Interviewer: What surface does the binder cover on this ArsR/SmtB family transcription factor from Acidithiobacillus?

Designer: A mostly helical face, with a hydrophobic stretch flanked by glutamates and arginines. All structures and binding effects here are computed, not measured.

Interviewer: The target sequence is: MAEEEAQIARFARVFEVLGNRTRLRILRALAREELCVCDVAQVLDLSIAGASHQLRALHDRGWLHMRNDGKMVYYRLSPDALRQVLQEGRIFLEEGIAS

The starting design, a 90-residue minibinder, is: MSDEERLLSRFFDRLYERIIQFFGREAGVTPEDFDDEEEAREFLEAVEEALEGPDDDEASERFSEAFGRFLKSRAFRRVYFRRLDEILNP

A model of the two together, with the target as the first chain:
């Protein structure tokens, strides 16, 4: 009951991100290395403003960590978010992907 | 590349398409799952466009918006519990 509602909320949160191609591409890039806004914009062919907006939105939702080295702000994928993506996505991979 | 990085890369490469295919074809979402005909039409048309339409950023954003609204709806809850029940009680 309460656990079922928590599970639905976790699915909804994960799928909201996974059902957006731009956000998935950002997460894919950040799963490989830390990147600044300019790097994300260049890799995904987004405007600087567009990349900044997406990164802030993902960070505010708990998907990203920020690290400031005094010159640049870097983003990386949160370990907790990574774990959720792998756990929740496994159900689809086992059910919907035929190998 | 680490094993974890390879798993993530394959996962993300396939995931967006799998979500569209799952909710568009395999989950059996129908107008009856929705409380409102307009809500049903909005989601199902967005899914059909995503499955059959050109692969561009505008279509992807329209799907994302419709999908986000679907995920907050009672229709999603009905589909989610129906699918979970099918997995656990085949």
């Amino acid at each position: 009951m309460a656990e079922e509602e928590a599970q639905i909320a976790r699915f909804a949160r994960v799928f909201e991100v996974l059902g957006n191609r731009t956000r998935l591409r950002i997460l894919r890039a950040l799963a490989r290395e830390e990147l600044c806004v300019c790097d994300v914009a260049q890799v995904l062919d987004l405007s600087i403003a567009g990349a900044s907006h997406q990164l802030r939105a993902l960070h505010d939702r708990g998907w990203l960590h920020m690290r400031n080295d005094g010159k640049m702000v870097y983003y990386r994928l949160s370990p907790d978010a990574l774990r959720q993506v792998l756990q929740e996505g496994r159900i689809f991979l086992e059910e919907g992907i035929a190998s | 590349m680490s094993d974890e990085e390879r798993l993530l890369s394959r996962f993300f490469d396939r995931l967006y398409e799998r979500i569209i295919q799952f909710f568009g074809r395999e989950a059996g979402v129908t107008p009856e799952d929705f409380d409102d005909e307009e809500e049903a039409r909005e989601f199902l048309e967005a899914v059909e466009e995503a499955l059959e339409g050109p692969d561009d950023d505008e279509a992807s954003e329209r799907f994302s918006e419709a999908f986000g609204r679907f995920l907050k709806s009672r229709a999603f809850r009905r589909v989610y519990f129906r699918r979970l029940d099918e997995i656990l009680n085949p």

Each trial mutates the working design, the best so far. Is R18L+R83Y bad news for binding?

Designer: Yes, predicted binding suffers. The binder's Arg18, in helix 1, lies against the target's Gly96, while Arg83 in helix 4 has no steady partner. The variant has no reliable pose, so neither mutation can be singled out.

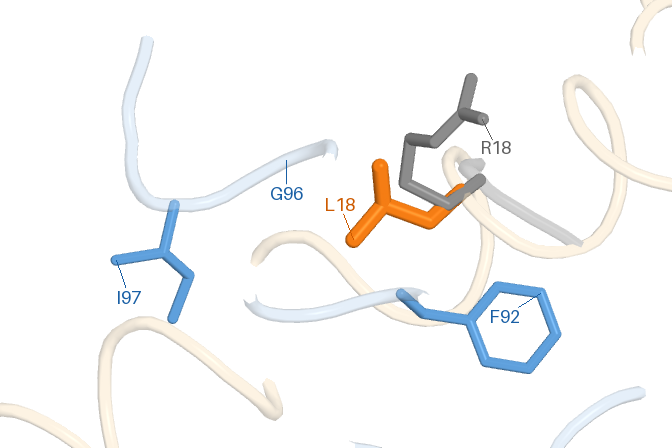
R18L near the target's Phe92, Gly96 and Ile97, with the old side chain gray, the new one orange and target residues blue. Here and below, any dashes link polar atoms that lie close in one sampled model; the text goes by what most predictions agree on, which may be fewer bonds.

Interviewer: Where does D13N+R18K land relative to the working design?

Designer: Far below it in predicted binding. The binder's Asp13, in helix 1, forms a salt bridge with the target's Arg28, which neutral asparagine cannot keep. Lysine preserves the charge at position 18 but shortens the reach. The variant's placement is uncertain.

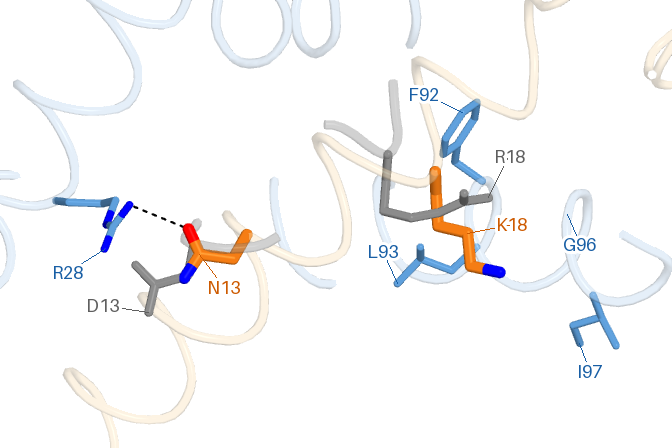
D13N+R18K with the target's Arg28, Phe92, Leu93 and Gly96.

Interviewer: Is Y16K worse at binding than the working design?

Designer: Yes, far worse, by prediction. The binder's Tyr16, in helix 1, covers the target's Gly19, Asn20, Arg21 and Leu24. No dependable pose emerges, but lysine removes a flat ring and would bring positive charge near that arginine.

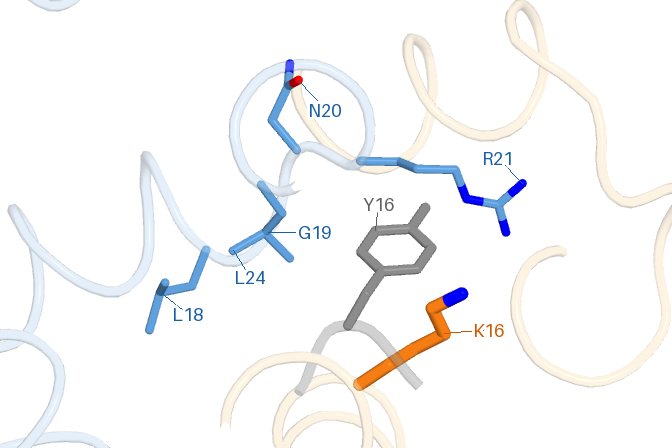
Y16K, superposed on the earlier pose, with the target's Gly19, Asn20, Arg21 and Leu24.

Interviewer: Does D13Q+F81V reduce the binder's hold on the target?

Designer: Yes, the modelled hold is greatly reduced, with no trustworthy pose. Glutamine gives up the charge pairing with the target's Arg28, and valine shrinks the binder's Phe81, which rests on the target's Glu4 and Ile8 from helix 4. Either could matter, though both large losses from paired mutations involve neutralizing Asp13.

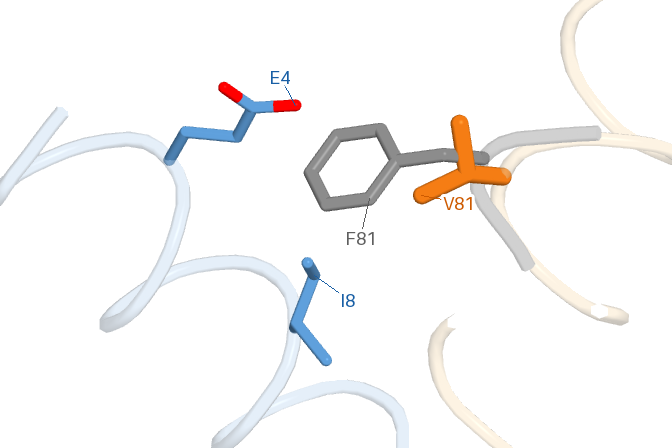
F81V beside the target's Glu4 and Ile8.

Interviewer: Your verdict on S60E: a help, a hindrance, or neither?

Designer: A predicted hindrance. The binder's Ser60, in helix 3, sits against the target's Arg21. Glutamate might seem a natural partner, but the complex becomes uncertain. Perhaps it crowds an arginine already paired with the binder's loop residue Asp55.

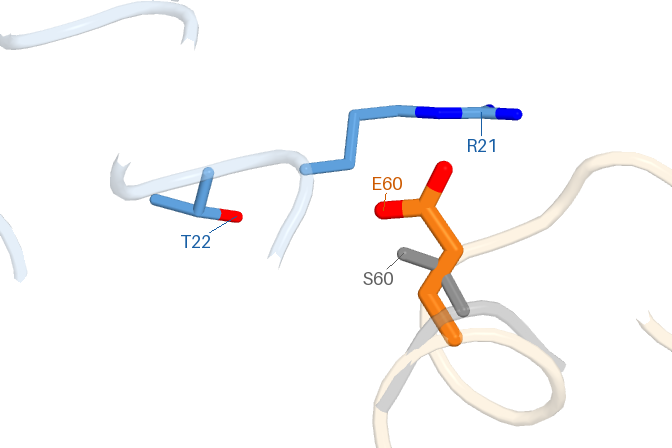
S60E, superposed on the earlier pose, near the target's Arg21 and Thr22.

Interviewer: Rank R18K alone against the working design: which binds more strongly?

Designer: The working design, in the prediction. Lysine has no convincing pose to replace arginine's contact with the target's Gly96, so charge alone seems insufficient here. The loss is smaller than with D13N+R18K, suggesting D13N carries its own cost.

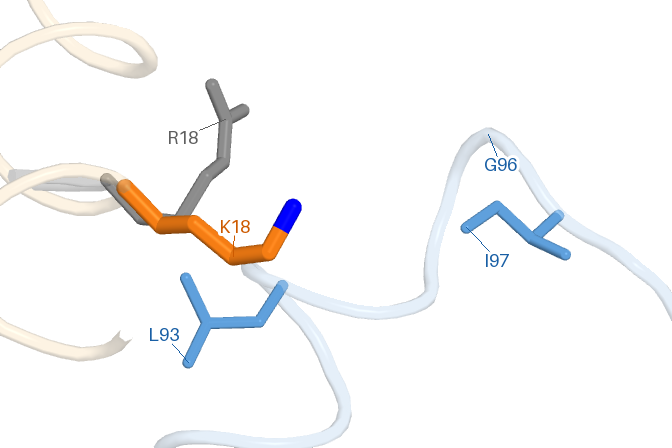
R18K near the target's Leu93, Gly96 and Ile97.

Interviewer: Is F11L bad news for binding?

Designer: No, the predicted news is neutral. The binder's Phe11, in helix 1, meets the target's Val85, Gly89 and Leu93, whereas leucine meets Ile97. One hydrophobic contact apparently substitutes for another. Without a gain, Phe11 stays.

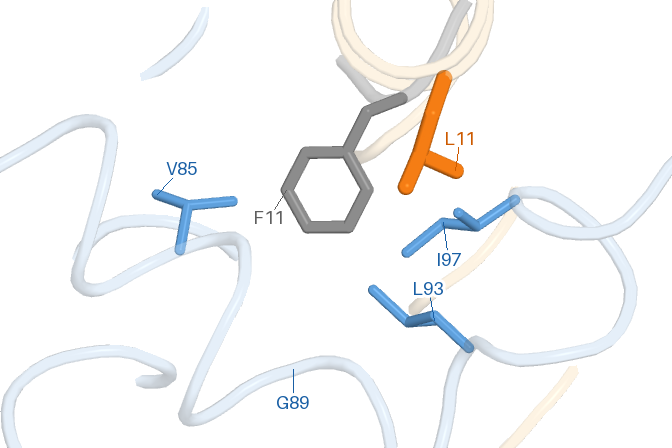
F11L among the target's Val85, Gly89, Leu93 and Ile97.

Interviewer: Where does F81R land?

Designer: Above the working design in predicted binding. Arginine gives up phenylalanine's contact with the target's Ile8, still lies along Glu4, and forms salt bridges with the target's Glu4 and Glu5. Positive charge seems to suit this acidic patch, even though the binder's Glu26 now approaches the target's like-charged Glu95. F81R is carried forward.

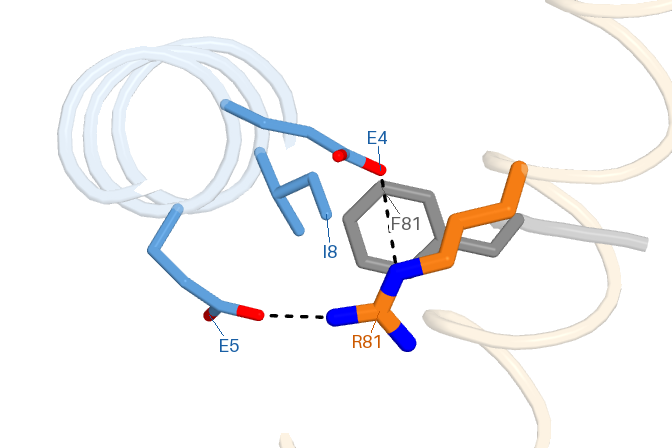
F81R with the target's Glu4, Glu5 and Ile8.

Interviewer: Is F12R worse at binding than this working design?

Designer: Yes, it is predicted to be far worse. The binder's Phe12, in helix 1, nestles among the target's Leu24, Leu27, Arg28 and Leu82. The variant finds no reliable pose, plausibly because it pushes a positive charge among leucines and beside another arginine.

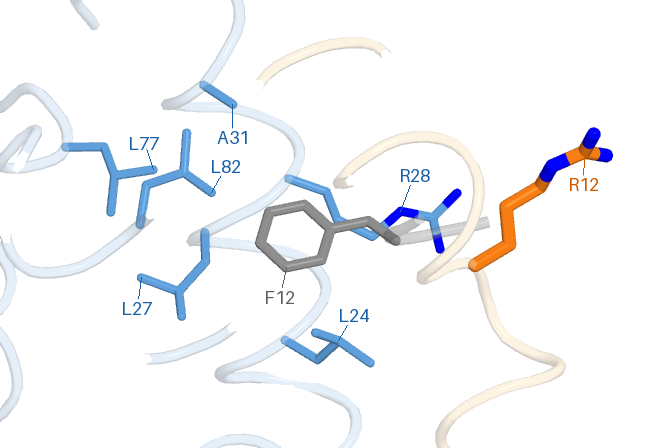
F12R among the target's Leu24, Leu27, Arg28 and Leu82.

Interviewer: Does S60A+R83L loosen the hold?

Designer: Yes, the computed hold is much weaker. The binder's Arg83 now leans on the target's Phe92, and leucine loses that contact. Alanine at position 60 still touches the target's Arg21, and the binder's Asp57 gains a salt bridge to the target's Arg25. The contacts point toward R83L, but neither mutation is tested alone.

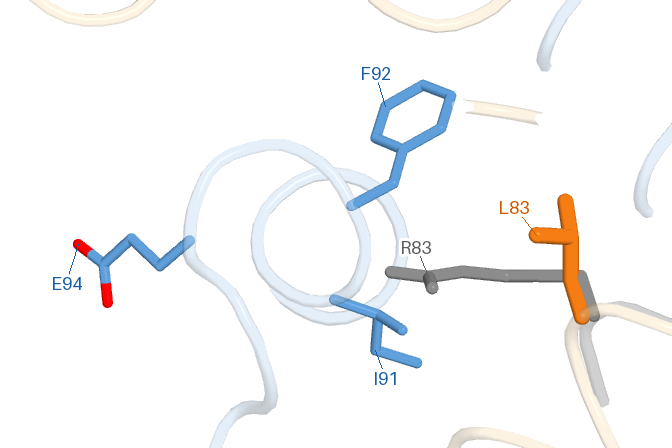
R83L near the target's Ile91, Phe92 and Glu94.

Interviewer: Is Y16M a help, a hindrance, or neither?

Designer: A large hindrance, as modelled. The binder's Tyr16 rests on the target's Gly19, Arg21 and Leu24, and methionine leaves the pose in doubt. Since it is uncharged, lysine's charge is probably not the whole problem here: both lack a ring.

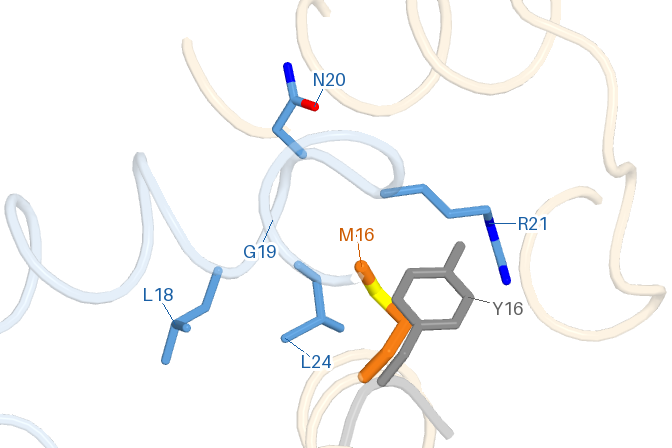
Y16M with the target's Gly19, Arg21 and Leu24.

Interviewer: Which binds more strongly, E65R+D85R or the working design?

Designer: The variant is predicted to be stronger. Neither original binder residue has a steady target contact. Arg65, in helix 3, still has none, but Arg85, in helix 4, forms a salt bridge with the target's Glu4. The binder's Arg18 also hydrogen-bonds to the backbone of the target's Phe92, and the Glu26 repulsion disappears, although the binder's Phe23 leaves Phe92. Better charge matching is a plausible cause, without isolating either mutation. Both are kept.

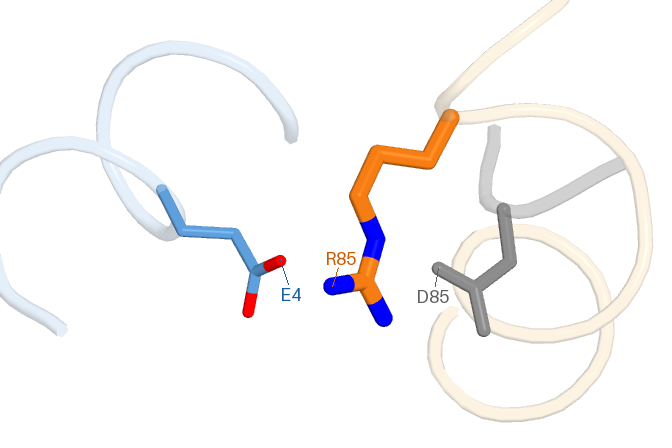
D85R beside the target's Glu4, with the old binder superposed on the new pose.

Interviewer: Is E5I+F63E bad news?

Designer: Yes, predicted binding suffers badly. The binder's Glu5, in helix 1, only grazes the target's Ala31 and Arg32, and isoleucine grazes just Ala31. In helix 3, the binder's Phe63 covers the target's Gly19, which glutamate abandons. A salt bridge between the binder's Asp57 and the target's Arg21 also goes. Losing the ring may matter most, but the mutations come together.

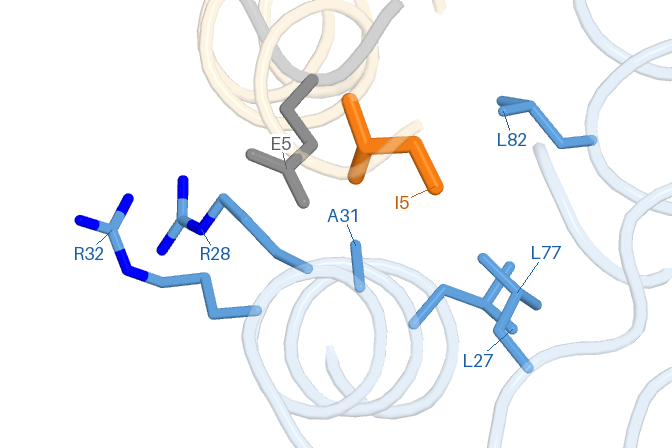
E5I near the target's Arg28, Ala31 and Arg32.

Interviewer: Where does Y16H+I19L land?

Designer: Above the working design, by prediction. Histidine keeps tyrosine's contacts with the target's Gly19 and Arg21, reaches Leu24, and hydrogen-bonds to the backbone of Leu18. A turn further along helix 1, leucine keeps isoleucine's contacts with the target's Leu18 and Phe92 and adds Phe15. Nearby contacts shift both ways: the binder's Leu15 gains the target's Phe92, while its Phe12 loses the target's Val85. A compact polar ring and a reshaped hydrophobic neighbor may fit better, though the credit cannot be divided. Both join the working design.

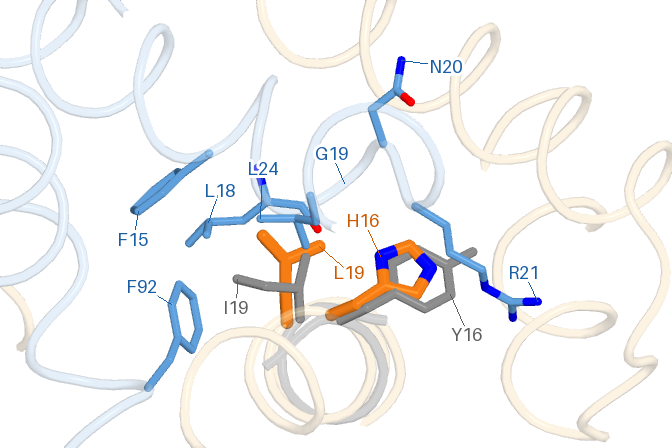
Y16H+I19L with the target's Phe15, Leu18, Gly19, Arg21, Leu24 and Phe92.

Interviewer: Is F12K+L88N worse at binding?

Designer: Yes, far worse in the model. Lysine loses phenylalanine's contacts with the target's Leu24, Leu27 and Arg28. The binder's Leu88, at the end of helix 4, sits against the target's Phe11, Phe15 and Ile91, with a backbone hydrogen bond to Arg90; asparagine keeps none of this. Both put polar groups where hydrophobic ones fit, so either could be responsible.

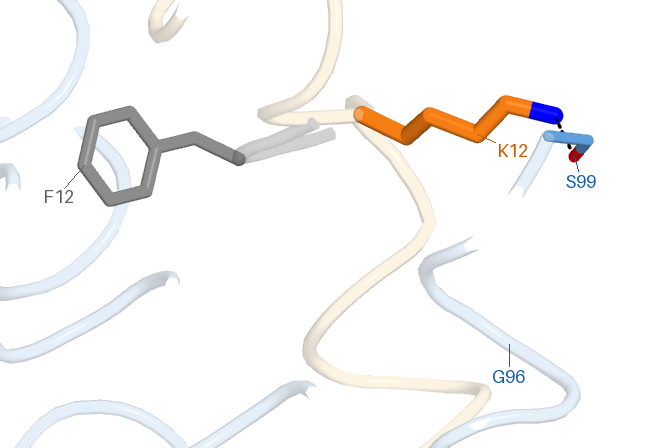
F12K with the target's Gly96 and Ser99, the old binder superposed on the new pose.

Interviewer: Does L15A+S60T reduce the hold?

Designer: Yes, the predicted hold is reduced. The binder's Leu15, in helix 1, spans the target's Leu18, Phe92 and Leu93, while alanine reaches only Leu18. Threonine meets the target's Arg21 more fully than serine, and the binder's Ser64 gains a hydrogen bond to the backbone of the target's Gly19. Lost hydrophobic bulk may outweigh those additions, though neither mutation is isolated.

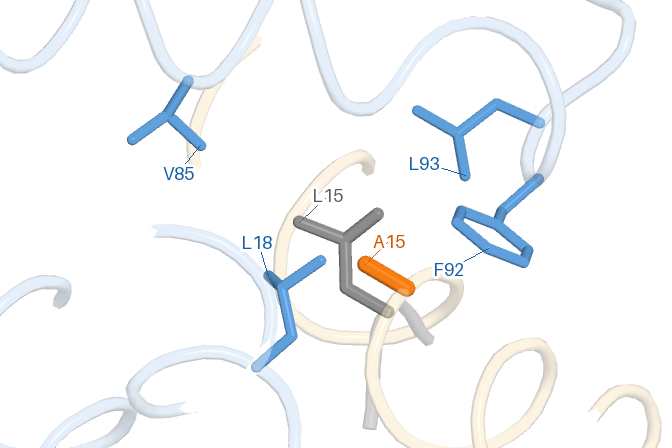
L15A among the target's Leu18, Val85, Phe92 and Leu93.

Interviewer: Which design is best overall?

Designer: The one carrying Y16H+I19L+E65R+F81R+D85R, with far better predicted binding than the start and a confidently modelled interface.

Its sequence is: MSDEERLLSRFFDRLHERLIQFFGREAGVTPEDFDDEEEAREFLEAVEEALEGPDDDEASERFSRAFGRFLKSRAFRRVYRRRLREILNP

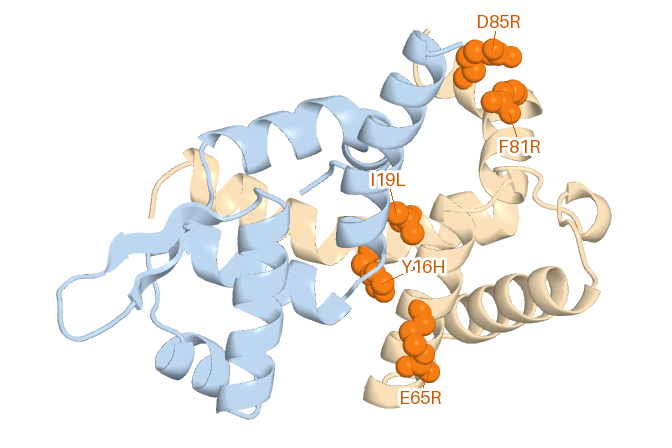
The whole final complex, target pale blue and binder pale orange, with side chains that differ from the start as orange spheres.

Interviewer: What does this target want from a binder?

Designer: The predictions favor a hydrophobic center with matched charges around it. In the binder's helix 1, that means Phe12 against the target's Leu24 and Leu27, and Leu15 and Leu19 against its Leu18 and Phe92. Binder position 11 accepts phenylalanine or leucine, while position 16 seems to need a ring, with histidine favored alongside Leu19. The binder's Phe63 and Phe67 cover the target's Gly19, and its Tyr80 and Leu88 meet the target's Phe11.

At the edges, the predictions favor arginines at binder positions 77, 81 and 85, facing the target's Glu4 and Glu5, and aspartates at 13 and 55, facing its Arg28 and Arg21. Binder position 18 prefers arginine to lysine.

They disfavor positive charge at binder position 12, flexible chains at 16, glutamate at 60, and neutralizing Asp13. Less certainly, since the evidence comes from paired mutations, avoid replacing Arg83, shrinking Leu15, or making Phe63 or Leu88 polar.